Engineer: A lone glutamate sits among arginines and hydrophobic side chains at this mostly helical site. The target is a DUF2116 family Zn-ribbon domain-containing protein from Bacteroidota, and the binder is a nanobody, each numbered sequentially along its chain.

Target: MILKTNDMIHEDCMQCGARLLGRSDKKFCDDGCRNSYHNKRNSNASRVARPVHRNLRLNYTVLSEMIDSGHDQAVLEELTLYGFTEEYHTSSYVNDEGNLVKNVYDVQYRIVKKGRIQFRRISGKRKD

Starting nanobody: EVQLVESGGGLVQAGGSLRLSCVASGIQVSLTRVAWYRQPPGNERDWVATIYLFGTKLADSVKGRFTVSRDNAKNTLYLQMNSLEPEDTATYYCWDELDQIWGQGTLVTVSS

Structure prediction before any mutation:
């Protein structure tokens, strides 16, 4: 039984429906149609998790760019202007000093006094 | 729904310039990480440029010739391409890394 899926042999583009010319394993008219199909499928398949993944990626991006620019701390309110939301992390623990420490992938951060946030990369040392 | 639409492609002679646009909807471009990629005919998609929160980066092959910028009021990213060479011929895509969304692409052809 043949169903319309990514793995099916098609005479029509899986995205726009136009008749395909060329190889029997061709699925899309061009990369534009393939990109649109990819985008749609990713949105549907991860609807519940997508906001969580986006916020994790955003937090990781903000902190990573701060670290890569040579910073190890900031004012938390300034990071929230870039969309940083401290509750999105991949793990947390209480350290030997009793402080709550959070990780977003390989970046560790902690909220400290006066609304500041401290952060560092766990798995590597900064070069330069 | 997040969407990215590229435009500004076309045919241009070597040494010429083009400005590509990537108009976003469903998200503010200032709150995501957007990159430009290009795919030469018959080849893999190559990274071209990324706008980061604190700066921009460009591929070595385009440094000094291309610049990337953002207009938050128009919710648009730009790729300014100067001193174009035939090897810059490709379909150019924008990519929203945080939302995992590709644009549909705009074709740039550089003739000698």

How do they meet?

Analyst: Every structure and binding effect here is a prediction, with nothing measured. That glutamate, the target's E65, forms a salt bridge with the binder's R33 in CDR1 and contacts Y52, L53 and F54 in CDR2. From CDR3, L98 lies against the target's R54, R57 and L58, and D99 pairs with the target's R54.

Engineer: Take a mutant with S to K at position 30 and L to F at position 53 of the binder.

Analyst: Predicted affinity increases, making this the running best. F53 keeps leucine's contacts with the target's V62, E65 and Y82 and adds T61, while K30 only grazes Y82. The binder's L31 and F54 also gain packing. The larger ring may fill the surface better, though neither replacement is tested alone.

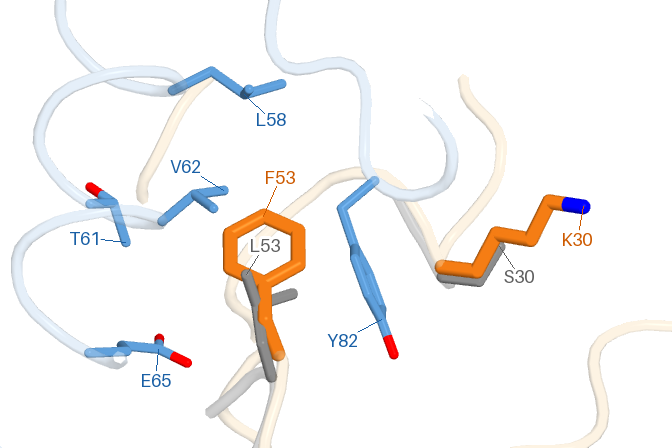
Positions 53 (L to F) and 30 (S to K) near the target's T61, V62 and Y82, with old side chains gray, new ones orange and target residues blue. Dashes in these pictures mark polar contacts in a single prediction; only those that persist from model to model count as bonds in the text.

Engineer: What about I to L at position 101, in CDR3?

Analyst: It is predicted to be tolerated, without gain, so I101 stays. Leucine loses isoleucine's contact with the target's N39, which apparently matters little.

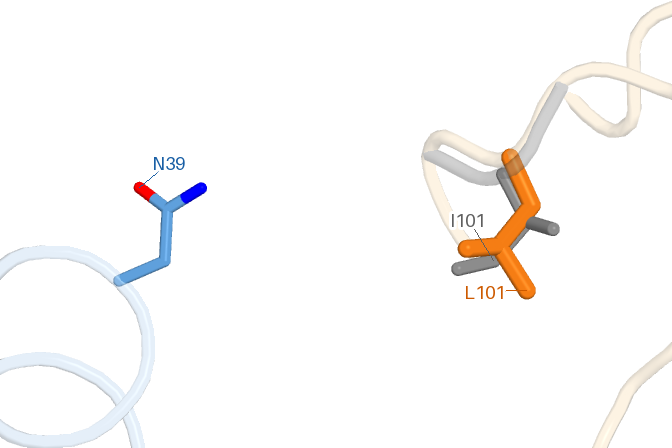
I to L at position 101, with the target's N39.

Engineer: And L to F at position 31, T to V at position 32 and F to N at position 54?

Analyst: Predicted affinity decreases sharply, and no reliable pose emerges. The binder's F54 had covered the target's V62, E65, M66 and Y82. Small, polar asparagine probably suits that largely nonpolar patch poorly, but the CDR1 replacements could contribute.

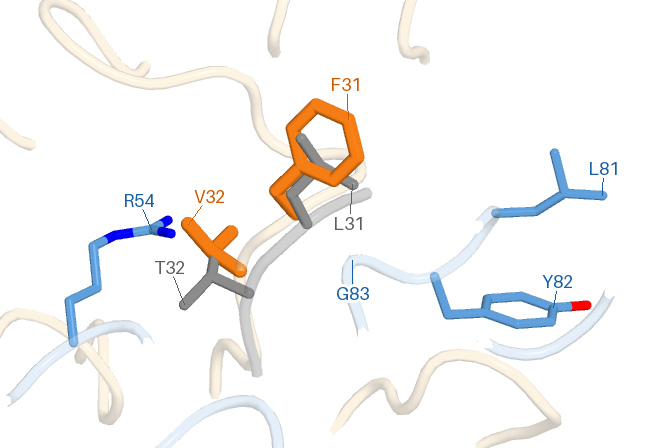
Positions 31 (L to F) and 32 (T to V), with the target's R54, L81 and Y82.

Engineer: Suppose we combine F to Y at position 53, F to Y at position 54 and D to Y at position 99.

Analyst: That is predicted to be very damaging, leaving the binder's placement uncertain. Two hydroxyls are added to rings that lay against hydrophobic target residues, and position 99 gives up the charge that paired with the target's R54. Either could be costly.

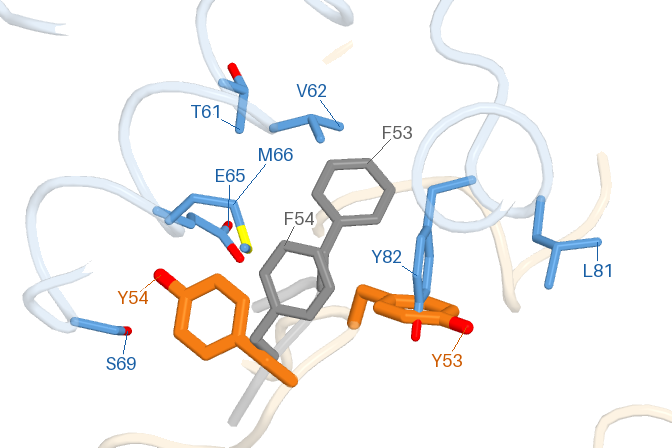
F to Y at positions 53 and 54, laid onto the earlier pose beside the target's V62, E65, M66 and Y82.

Engineer: How do Y to W at position 52 and L to F at position 98 fare?

Analyst: Predicted affinity holds about level, and the running best stands. W52 reaches beyond the target's E65 to T61 and V62, while F98 trades the target's R54 for T61. However, the binder's L31 and F53 lose contacts, perhaps cancelling any benefit of the bigger rings.

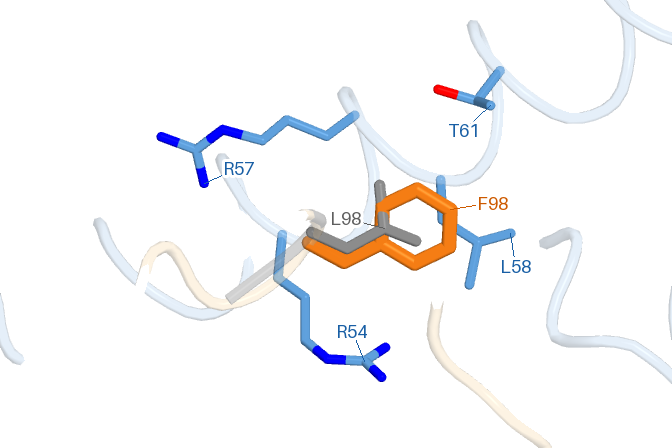
L to F at position 98, with the target's R54, R57, L58 and T61.

Engineer: What does L to H at position 31 do alone?

Analyst: It is predicted to boost binding, and joins the running best. Like leucine, histidine packs against the target's Y82 and keeps a backbone hydrogen bond with R54. Its polar ring also hydrogen bonds to the backbone of the target's L81, a plausible source of the gain, even though the binder's L98 loses packing with R57.

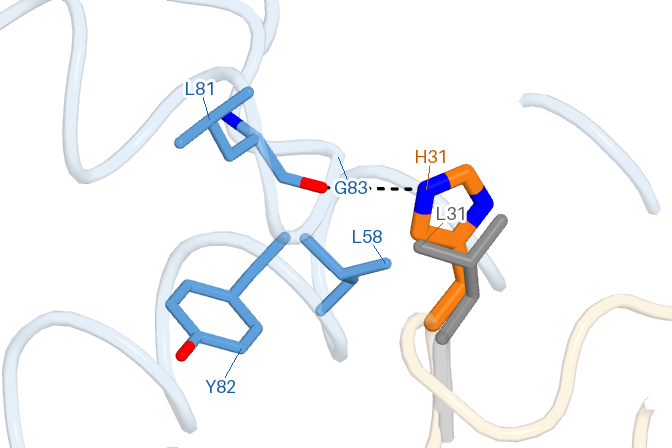
L to H at position 31, with the target's L81, Y82 and G83.

Engineer: Consider K to Y at position 30 with F to K at position 53.

Analyst: The pair is predicted to diminish binding greatly, and yields no dependable pose. K30 had only skimmed the target, whereas F53 lay across its T61, V62, E65 and Y82. Putting a charge there is the likelier problem, despite the nearby glutamate.

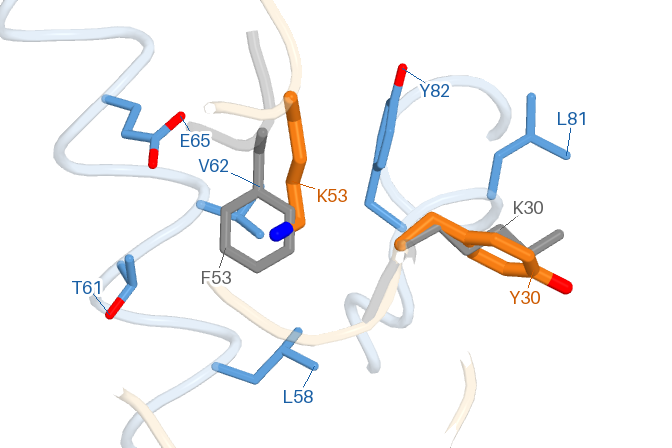
Positions 53 (F to K) and 30 (K to Y), laid onto the earlier pose beside the target's V62, E65 and Y82.

Engineer: What of I to E at position 27, T to Y at position 32 and F to E at position 54?

Analyst: A steep decrease in predicted affinity follows, with no settled pose. The binder's I27 and T32 had hardly contacted the target. Glutamate at position 54 would replace a ring on the target's V62 and M66 and bring negative charge near E65, making it the main suspect.

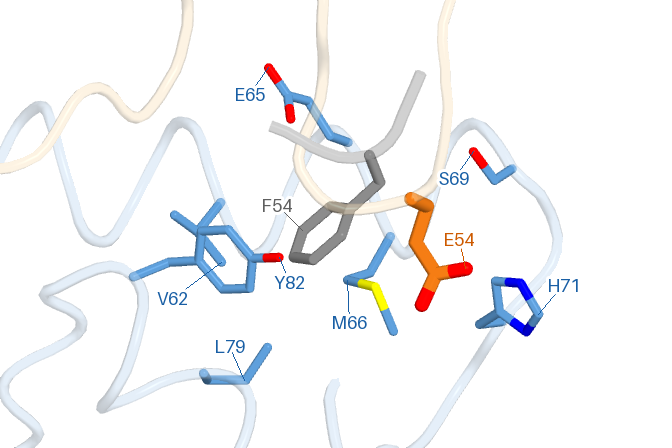
F to E at position 54, with the target's V62, E65, M66 and Y82.

Engineer: In CDR3, take L to A at position 98 and D to G at position 99.

Analyst: Predicted affinity decreases. A98 contacts the target's R54 and R57 but no longer covers L58, and G99 cannot form the salt bridge with R54. The binder's D96 pairs with that arginine instead, apparently without making up for these losses and others at H31 and F54.

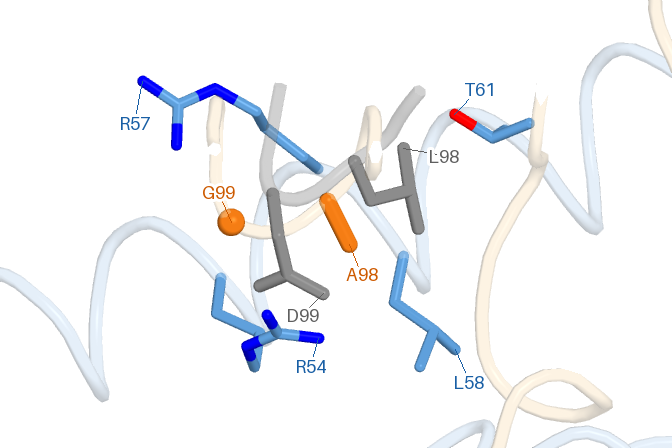
Positions 98 (L to A) and 99 (D to G), with the target's R54, R57 and L58.

Engineer: How about R to T at position 33, F to L at position 53 and Q to R at position 100?

Analyst: Together they are predicted to be severely damaging. T33 loses the salt bridge to the target's E65, L53 lacks the ring's contact with Y82, and R100 brings positive charge close to the target's R57. Each is a plausible cost.

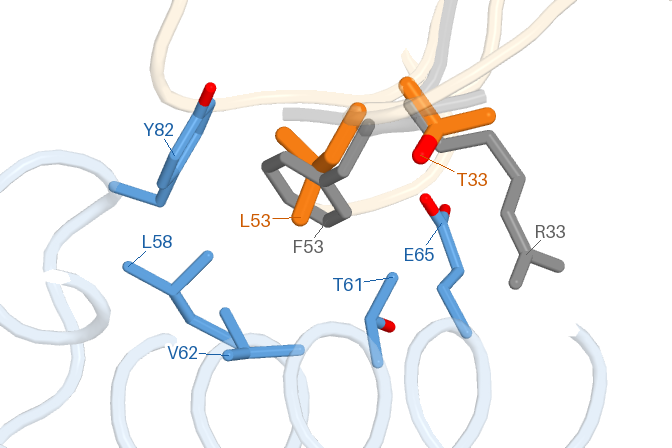
Positions 53 (F to L) and 33 (R to T) near the target's T61, E65 and Y82, with the old binder laid onto the new pose.

Engineer: And Y to F at position 52, F to M at position 53 and E to T at position 97?

Analyst: Predicted affinity decreases markedly. F52 still meets the target's E65, and position 97 has no lasting contact either way. M53 shifts from the target's T61 toward M66, while the binder's F54 loses its hold on V62, E65 and Y82. A rigid ring at position 53 may help seat its neighbor.

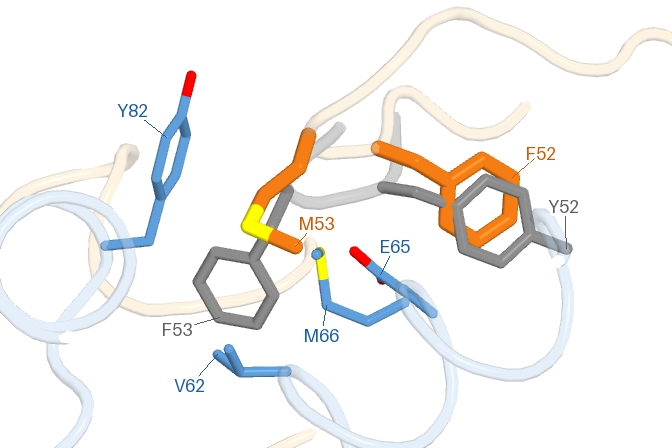
Positions 53 (F to M) and 52 (Y to F) near the target's V62, E65, M66 and Y82, with the old binder laid onto the new pose.

Engineer: What happens with K to I at position 30, H to Y at position 31 and R to T at position 33?

Analyst: These are predicted to be tolerated, with no real change, and are not kept. I30 and Y31 both pack against the target's Y82, and Y31 reaches G83. That may offset losing the hydrogen bond to the target's L81 and the salt bridge to E65. The binder's R33 thus appears replaceable in this setting.

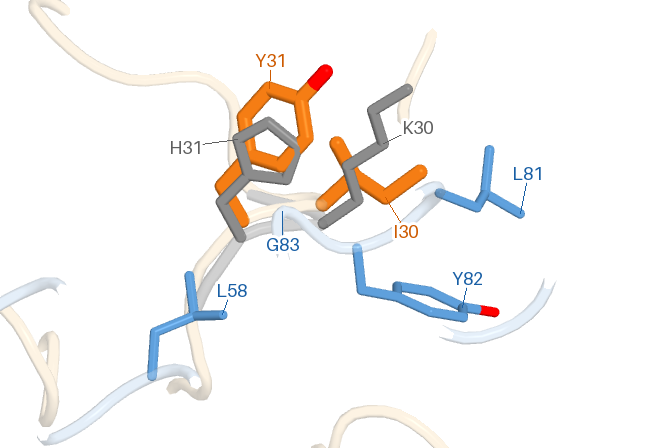
Positions 31 (H to Y) and 30 (K to I), with the target's L81, Y82 and G83.

Engineer: Now T to S at position 32, K to D at position 57 and Q to F at position 100.

Analyst: The combination is predicted to be advantageous, and becomes the running best. F100 packs against the target's R57, where glutamine had no stable contact, and aromatic rings pair well with arginine. The binder's S32 still only brushes the target and its D57 makes no persistent contact, so F100 is the likeliest contributor, though it is not isolated.

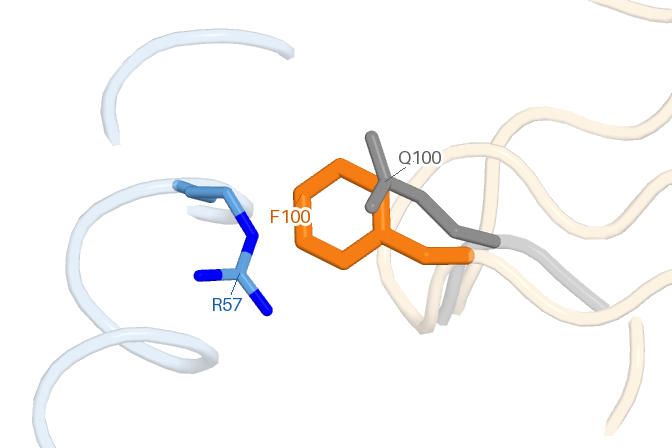
Q to F at position 100, with the target's R57.

Engineer: What about F to Q at position 53?

Analyst: This alone is predicted to diminish binding drastically, and no trustworthy pose remains. A flexible, polar amide presumably cannot stand in for the ring across the target's T61, V62 and Y82.

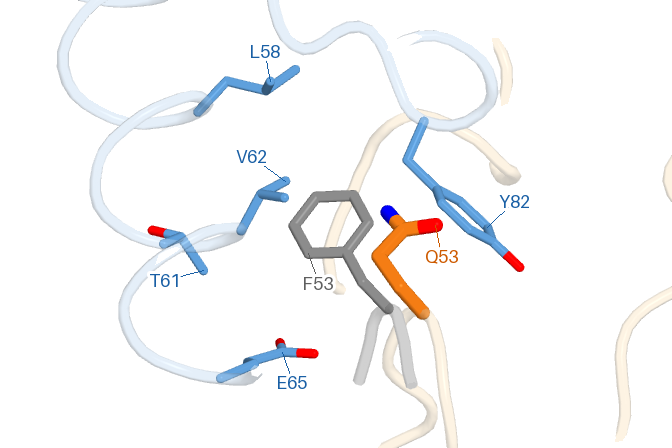
F to Q at position 53, laid onto the earlier pose beside the target's T61, V62, E65 and Y82.

Engineer: Take R to A at position 33 with D to E at position 99.

Analyst: Predicted affinity decreases substantially. A33 gives up the salt bridge to the target's E65, yet E99 pairs with both the target's R50 and R54, and other contacts appear. The contacts do not readily explain so large a drop, especially as R33 was replaceable in another mutant.

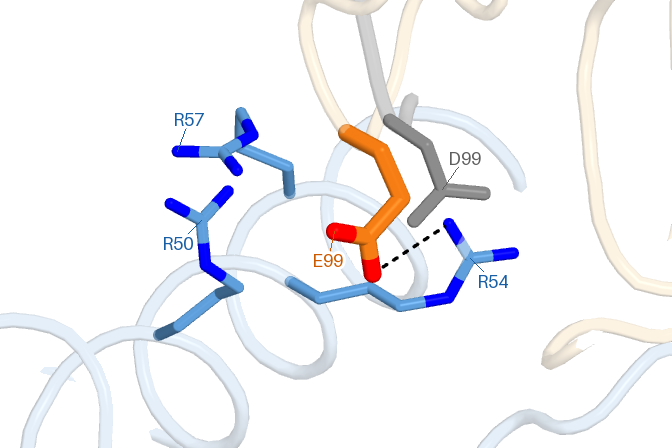
D to E at position 99, with the target's R50, R54 and R57.

Engineer: How do I to L at position 27, S to D at position 32 and F to L at position 53 compare?

Analyst: They are predicted to be highly damaging, with no convincing pose. Positions 27 and 32 had only grazed the target's R54, so losing the F53 ring is a natural suspect. Still, the starting design has a pose with leucine there, so the other replacements may share the blame.

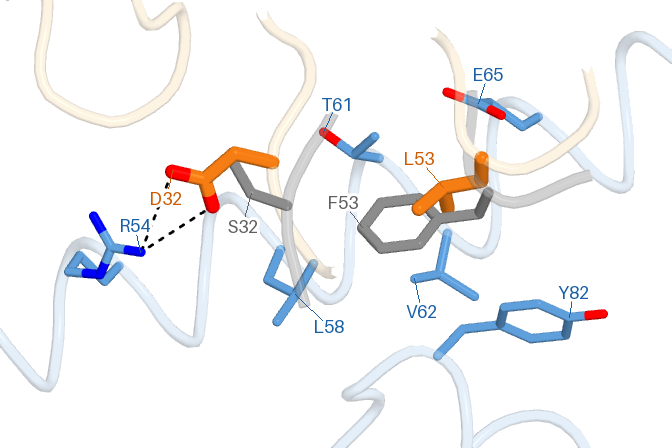
Positions 53 (F to L) and 32 (S to D), with the target's R54, V62, E65 and Y82.

Engineer: And F to G at position 54?

Analyst: Predicted affinity decreases heavily, and the pose becomes indeterminate. Glycine removes the side chain covering the target's V62, M66 and Y82, and may also loosen CDR2. This single replacement shows how much the prediction depends on the binder's F54.

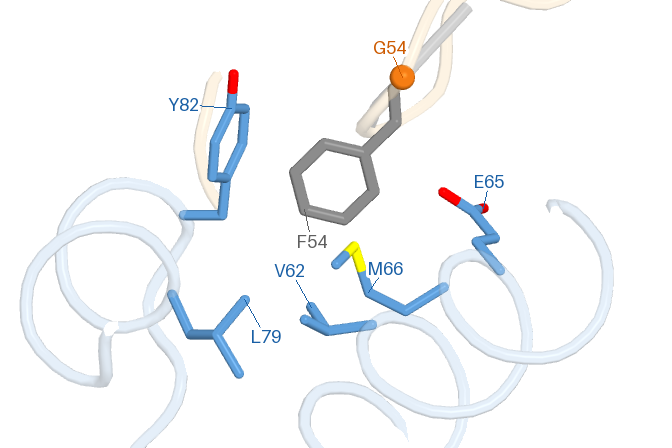
F to G at position 54, with the target's V62, M66 and Y82.

Engineer: What of I to L at position 27, Y to R at position 52 and D to N at position 99?

Analyst: The mutant is predicted to diminish binding. L27 loses a faint contact, and R52 packs against the target's E65 without forming a salt bridge. N99 keeps a hydrogen bond to the target's R54 but lacks aspartate's charge, which may weaken that pairing.

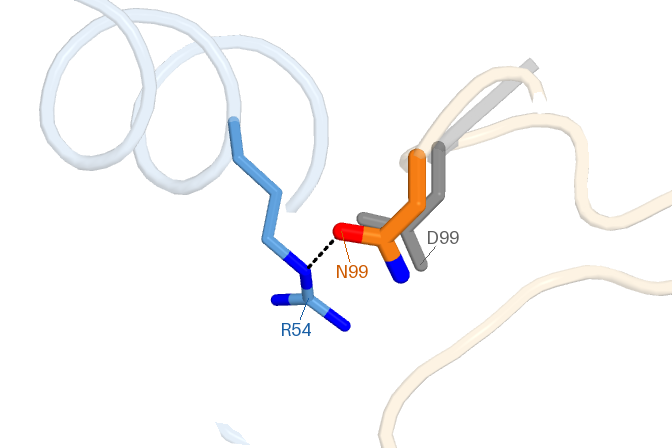
D to N at position 99, with the target's R54.

Engineer: Which design comes out best overall?

Analyst: The one carrying K30, H31, S32, F53, D57 and F100. Its predicted affinity increases greatly over the start, although the modelled interface is only moderately confident.

Final nanobody: EVQLVESGGGLVQAGGSLRLSCVASGIQVKHSRVAWYRQPPGNERDWVATIYFFGTDLADSVKGRFTVSRDNAKNTLYLQMNSLEPEDTATYYCWDELDFIWGQGTLVTVSS

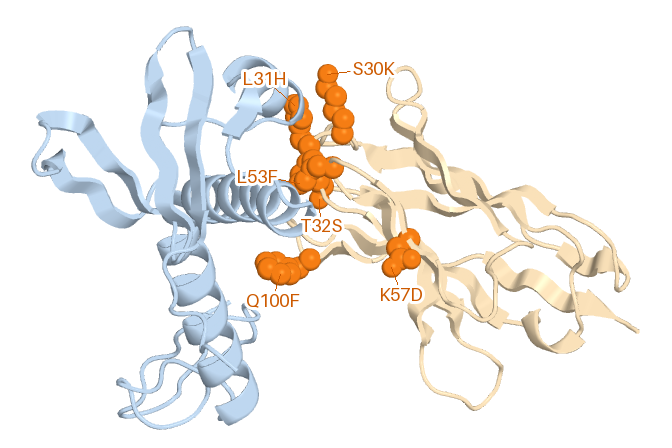
The final complex, with the target pale blue, the binder pale orange and side chains that differ from the start as orange spheres.

Engineer: So what does this target want from a binder?

Analyst: The predictions favor phenylalanines at binder positions 53 and 54, covering the target's T61, V62, M66 and Y82, with backbone hydrogen bonds to E65. Every mutant that gives up either ring is predicted to bind far more weakly.

At position 31 they favor histidine over leucine beside the target's Y82, although its hydrogen bond to L81 is absent from the final model. R33 and Y52 flank the target's E65, and each can be replaced in at least one combination.

In CDR3, the favored arrangement is a sizeable hydrophobic residue at position 98 against the target's L58, aspartate at position 99 paired with R54, and probably an aromatic ring at position 100 against R57. The predictions argue against small, polar or charged side chains at positions 53 and 54 and, less firmly, against losing the aspartate at position 99 or placing positive charge beside the target's R57.